The target is a DUF1963 domain-containing protein.

Target sequence: MEKPTIAYDIAFSANNTNTGEGWCCGAPTGISTTQWPRGRSNGEPMAHIWTLLVPEQYRTKGSEYMAISLFHADDHVSDTIEDVAALFESETFKEPATAIPFWKALLDYTQNKHPQEQYFEDLIGGGWALIWLTEAEFRSTSTAVPDPAIGIYPGYETFDGTNAYKQNSPAKYITLVERTNDPNVGKNITEFPDEEEENAYVPLFTTKAGALDLDDRFFGKSHFGGTSSPSQGEPDFSPFYFEFDEVFGNANLGGDGVAQIDLLHDKFDWSCG

Starting minibinder: SREENARLKAELEERIAVLRAELQAMFRSAARRGLPNPFRIKRVSDVPDPEYAAEVREFHDRLDEAFGLDRIAQRL

All structures and outcomes here are computed predictions, and no binding was measured.

## Variant 1: L63F+F67Y

In the binder's second helix, Leu63 rests against target Ile124 and Cys272, while Phe67 covers target Leu123, Trp270, Ser271 and Cys272. Enlarging both reduces predicted binding. The binder cannot be placed reliably, so crowding is only a guess. The starting design remains the parent sequence, which changes only when a variant outranks it.

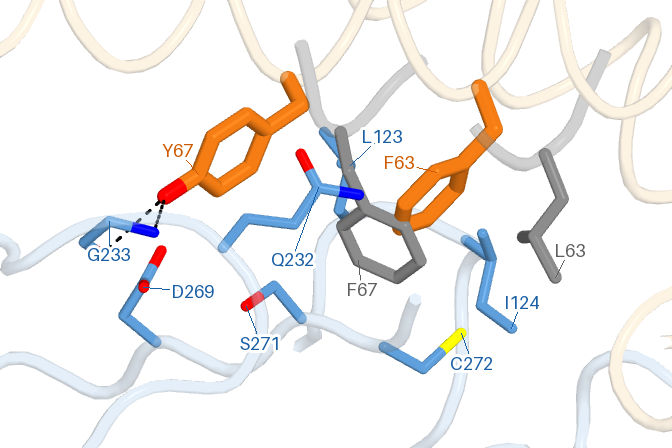
L63F+F67Y near target Leu123, Ile124 and Cys272, with old side chains gray, new ones orange and target residues blue. Only one of the repeated predictions is pictured each time, with dashes for its possible hydrogen bonds; the text goes by what most predictions agree on, which may be fewer bonds.

## Variant 2: L23A+Q24G

In the binder's first helix, Leu23 grazes target Ile124, and Gln24 grazes target Asp75 and His76. Predicted binding is reduced, and no dependable pose emerges. Such light contacts explain little, though glycine and a smaller hydrophobic side chain could destabilize the binder itself.

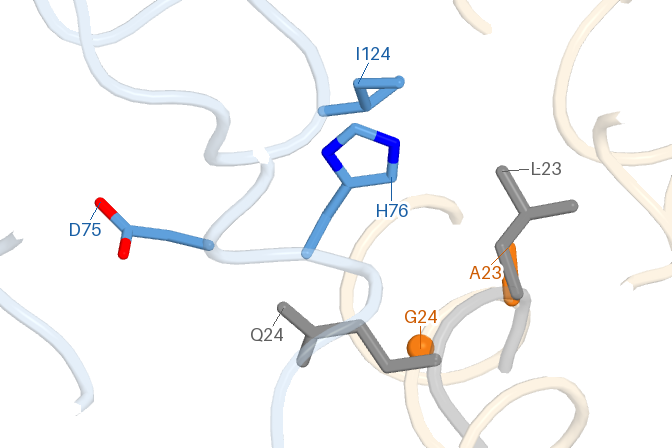
L23A+Q24G beside target Asp75, His76 and Ile124.

## Variant 3: F27I+D70N

Binder Phe27, in the first helix, lies on target Val77 and Phe159. Binder Asp70, in the second, touches target Leu123 near the negatively charged Asp269. The pair improves predicted binding and becomes the parent sequence. Both new residues keep their packing partners. Removing charge repulsion is a plausible reason, but isoleucine may also fit better.

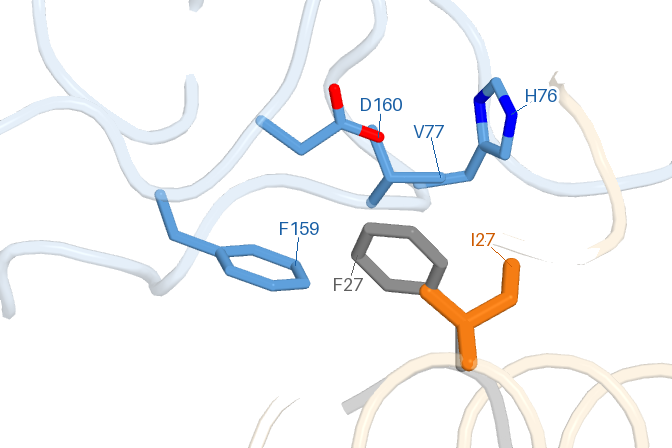
F27I beside target Val77 and Phe159.

## Variant 4: N37D

Asn37, in the binder's loop, touches and hydrogen-bonds to target Asp160. With aspartate here, predicted binding is reduced. The new residue loses that partner and only brushes target Val77. Since the two side chains are nearly the same shape, repulsion between carboxylates is the likely cause.

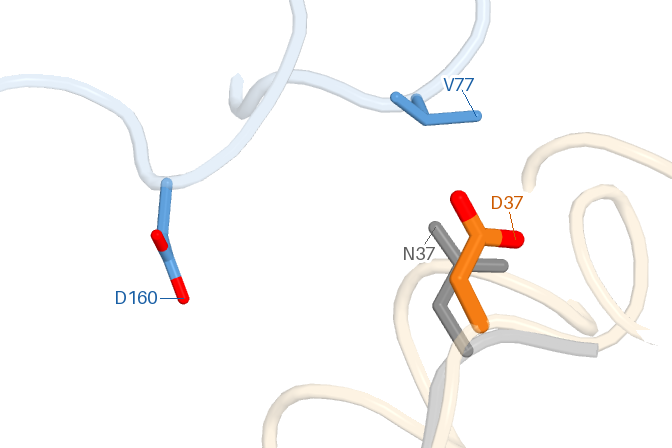
N37D with target Val77 and Asp160.

## Variant 5: I16Y+F39W

Ile16 in the binder's first helix contacts target Leu123. Phe39 in its loop sits among target His76, Ile124, Asn252 and Trp270. Predicted binding is sharply reduced, leaving no trustworthy pose. Either larger side chain may be too bulky for its site.

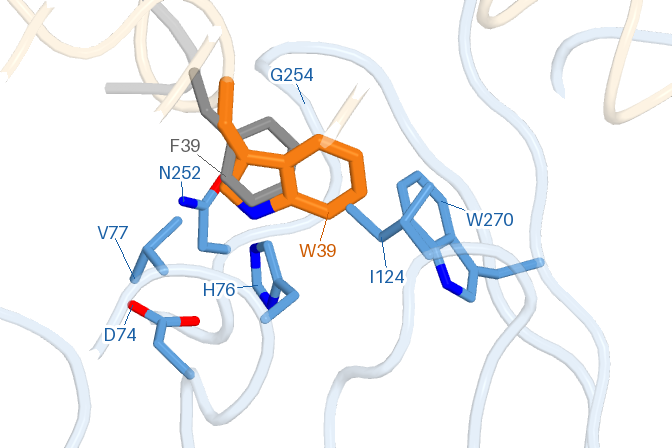
F39W among target His76, Ile124, Asn252 and Trp270.

## Variant 6: K42I+F67Y

Lys42 in the binder's loop forms a salt bridge with target Glu246 and touches Gly255, while binder Phe67 covers the patch around target Trp270. This variant has reduced predicted binding. Ile42 finds no lasting partner, and Tyr67 hydrogen-bonds to the backbone of target Cys272 but leaves Trp270. Losing either the charge pair or the aromatic contact could be responsible.

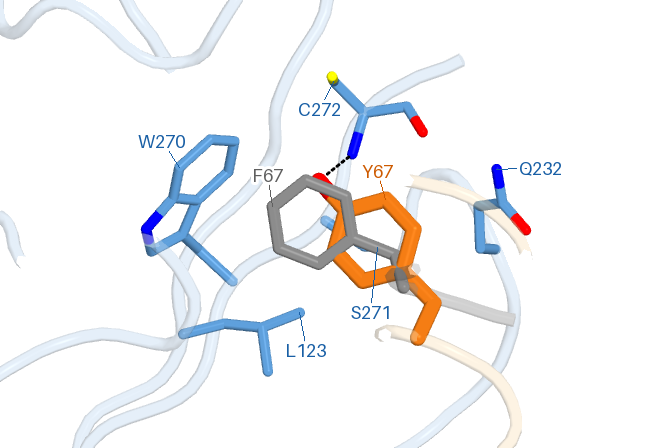
F67Y near target Leu123, Trp270 and Cys272.

## Variant 7: R40L+F67N

Arg40 in the binder's loop makes salt bridges with target Asp74 and Asp160 and a hydrogen bond to Thr162. Replacing it along with binder Phe67 reduces predicted binding. Leu40 hardly reaches the target, and Asn67 bonds to the backbone of target Cys272 but loses Trp270. Both look mismatched: a hydrocarbon faces acids, and a small amide faces a hydrophobic patch.

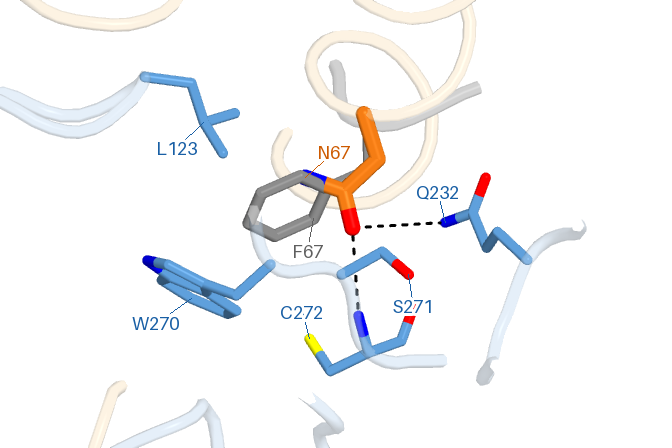
F67N near target Leu123, Trp270 and Cys272.

## Variant 8: N37K+R40I

Binder Asn37 and Arg40 both engage target Asp160. Predicted binding is reduced when they change together. Lys37 still contacts that aspartate and bonds to its backbone, but Ile40 only skims target Asn252 and Gly254. The lost polar contacts at position 40 are a reasonable suspect, although neither substitution is tested alone.

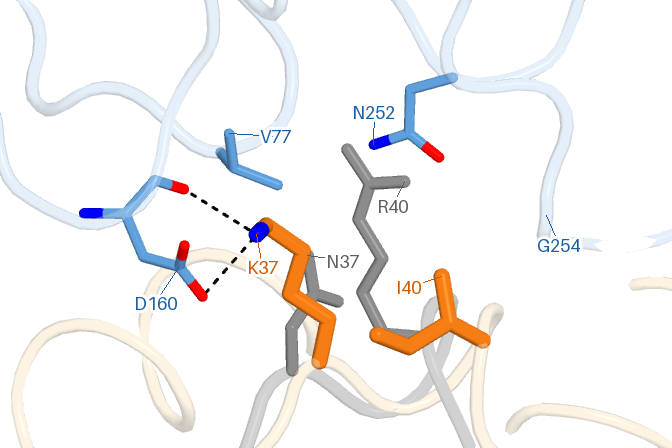
N37K+R40I near target Asp160 and Asn252, with the old binder overlaid on the new pose.

## Variant 9: I16L+N70L

Binder Ile16 and Asn70 meet target Leu123 from different helices. With leucine at both positions, predicted binding is greatly reduced. The modelled complex is too uncertain for its contacts to explain why.

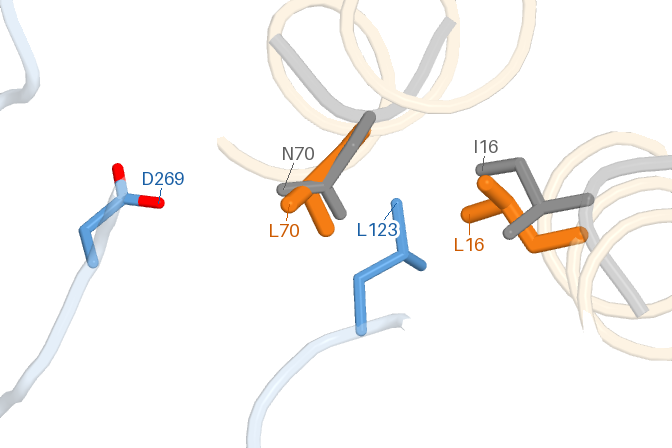
I16L+N70L around target Leu123 and Asp269.

## Variant 10: I16W+D64N

Binder Ile16 leans on target Leu123. Asp64, in the binder's second helix, touches target Gly273 and bonds through its own backbone to target Gln232. The result is reduced predicted binding. Trp16 still meets target Leu123 and Asn64 hydrogen-bonds to target Gln232, so the contacts offer no clear cause.

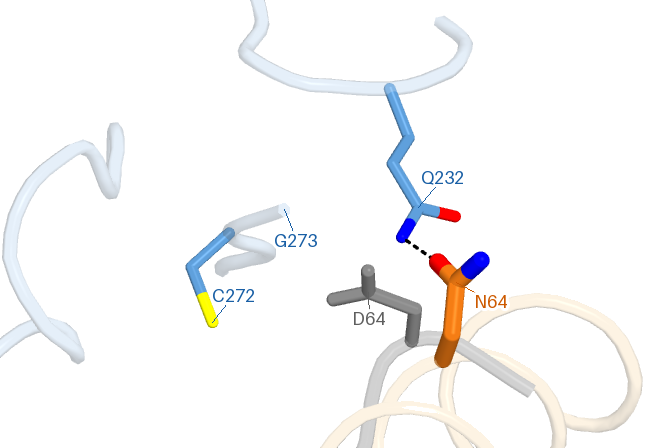
D64N beside target Gln232, Cys272 and Gly273.

## Variant 11: F39Y+F67N

Both of these binder phenylalanines touch target Trp270, and substituting them reduces predicted binding. Tyr39 keeps its packing partners and bonds to the backbone of target Asn252, whereas Asn67 loses target Leu123 and Trp270. That suggests position 67 bears the cost.

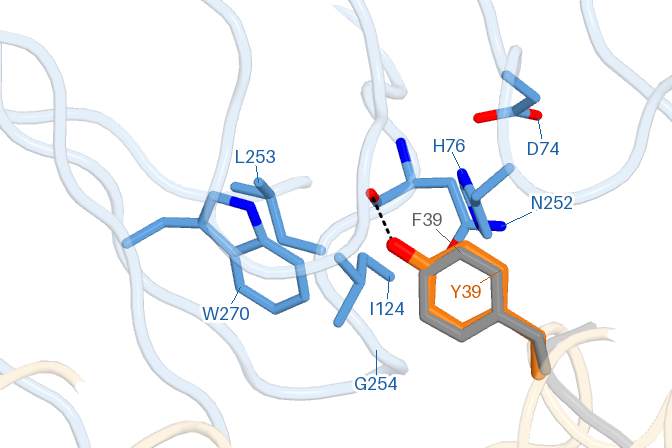
F39Y among target His76, Ile124, Asn252 and Trp270.

## Variant 12: R20M

Arg20, in the binder's first helix, forms a salt bridge with target Glu121 and lies against Ile124. Predicted binding is essentially unchanged, and the parent sequence stays. Met20 keeps the packing without the charge, suggesting that this salt bridge adds little.

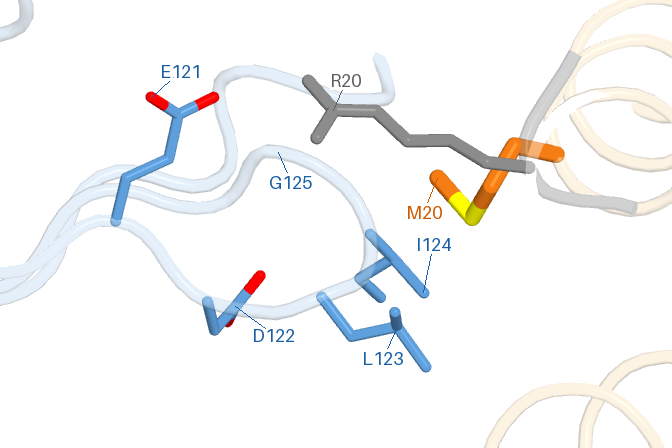
R20M beside target Glu121 and Ile124.

## Variant 13: F39H+N70W

Binder Phe39 occupies the site lined by target His76 and Ile124, and binder Asn70 touches target Leu123. Here predicted binding is reduced. His39 hydrogen-bonds to target His76 and Asn252 but leaves Ile124. Trp70 stays on target Leu123, which binder Ile16 no longer reaches. The smaller polar ring may fill its site poorly, or tryptophan may displace a neighbor.

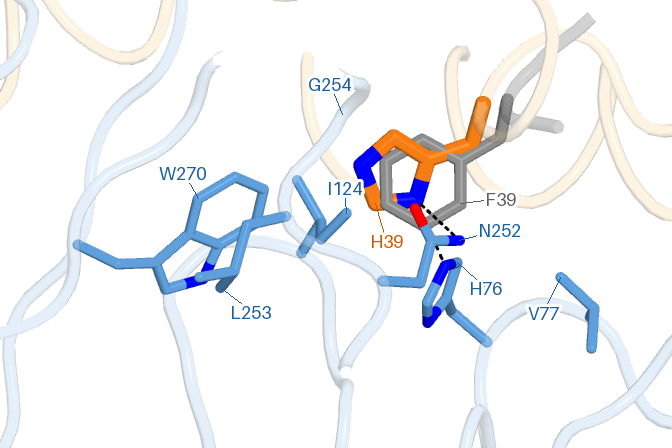
F39H among target His76, Ile124 and Asn252.

## Variant 14: R40Q

Binder Arg40 pairs with target Asp74 and Asp160 and also contacts Gly161 and Thr162. Glutamine improves predicted binding, and the substitution joins the parent sequence. Both salt bridges go, but Gln40 hydrogen-bonds to target Asp74, and binder Asn37 gains a bond to the backbone of target Asp160. A shorter, neutral amide may cost less to bury while keeping hydrogen bonds that leucine and isoleucine cannot make.

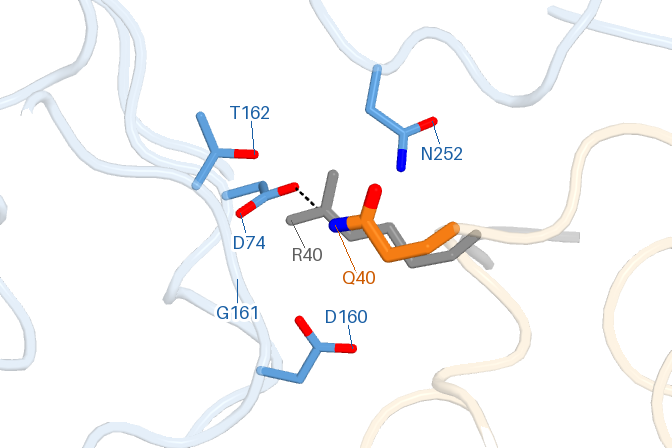
R40Q near target Asp74, Asp160 and Thr162.

## Variant 15: F39S+K42V

Binder Phe39 now rests on target Asp74 and Asn252, and binder Lys42 still pairs with target Glu246. Predicted binding is strongly reduced. Ser39 hydrogen-bonds to target Asn252 and Val42 touches target Gly255 and Asp256, but the ring and salt bridge are gone. Binder Ile27 and Ala31 also leave target Phe159, suggesting that the disturbance spreads beyond the loop.

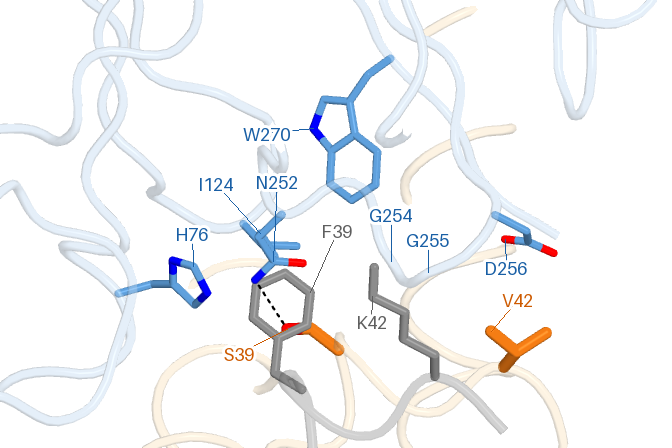
F39S+K42V near target Asn252, Gly255 and Asp256.

## Variant 16: R20V+F39Y

Binder Arg20 contacts target Glu121 and Ile124, while binder Phe39 sits against target Asp74 and Asn252. Predicted binding is improved, and both substitutions are kept. Val20 holds on to target Ile124. Tyr39 nestles against target His76, Ile124 and Asn252, adding a hydrogen bond to the Asn252 backbone. Tyrosine may anchor the loop better, with any benefit masked by F67N in variant 11, but valine could contribute too.

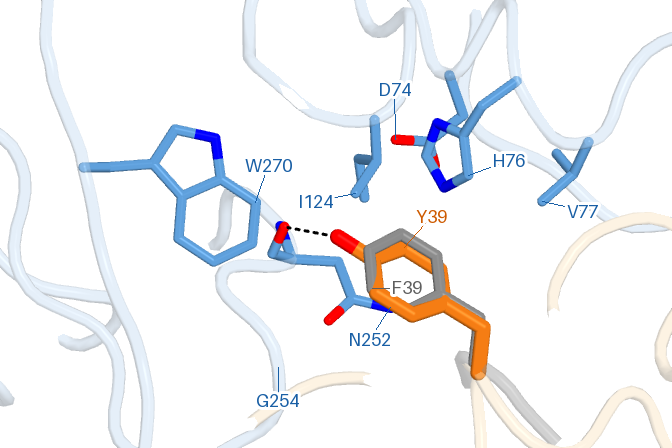
F39Y among target Asp74, His76, Ile124 and Asn252.

## What the predictions favor

The best design is variant 16, which carries R20V+F27I+F39Y+R40Q+D70N. Its predicted binding is greatly improved over the start, and its interface is modelled with confidence.

Final sequence: SREENARLKAELEERIAVLVAELQAMIRSAARRGLPNPYQIKRVSDVPDPEYAAEVREFHDRLDEAFGLNRIAQRL

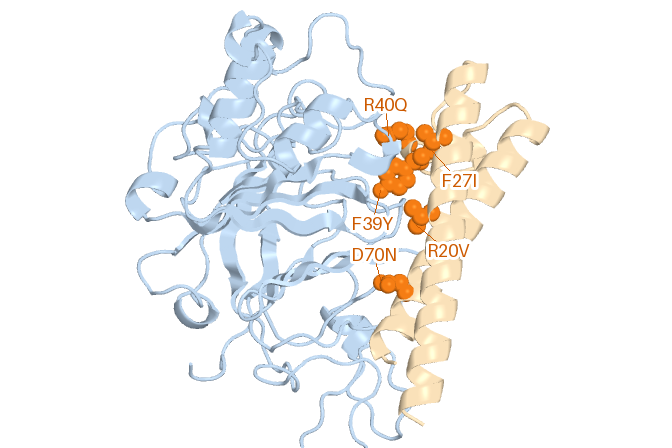
The final complex, with the target pale blue, the binder pale orange and side chains that differ from the start as orange spheres.

The predictions favor two aromatic anchors on the binder: tyrosine or phenylalanine at 39, against target His76, Ile124 and Asn252, and phenylalanine at 67, across target Leu123, Trp270 and Cys272. Every replacement at 67 ranks lower, though each comes with a second substitution. Around these anchors, medium-sized aliphatic residues suit the surface. Binder Ile16, Val20 and Leu63 cover target Leu123 and Ile124, and binder Ile27 covers target Val77 and Phe159.

Near the target's Asp160, Asp74 and Asp269, neutral amides do well at binder positions 37, 40 and 70, so an acidic neighbor need not call for a positive charge. Binder Arg28, Lys42, Arg71 and Arg75 do form predicted salt bridges, but none is tested alone.

The clearest thing to avoid is an acid at binder position 37. The paired substitutions also argue, less directly, against aliphatic residues at 40 and 42, bulky rings at 16, large hydrophobic residues at 70, trimming 23 and 24, and tryptophan, histidine or serine at 39.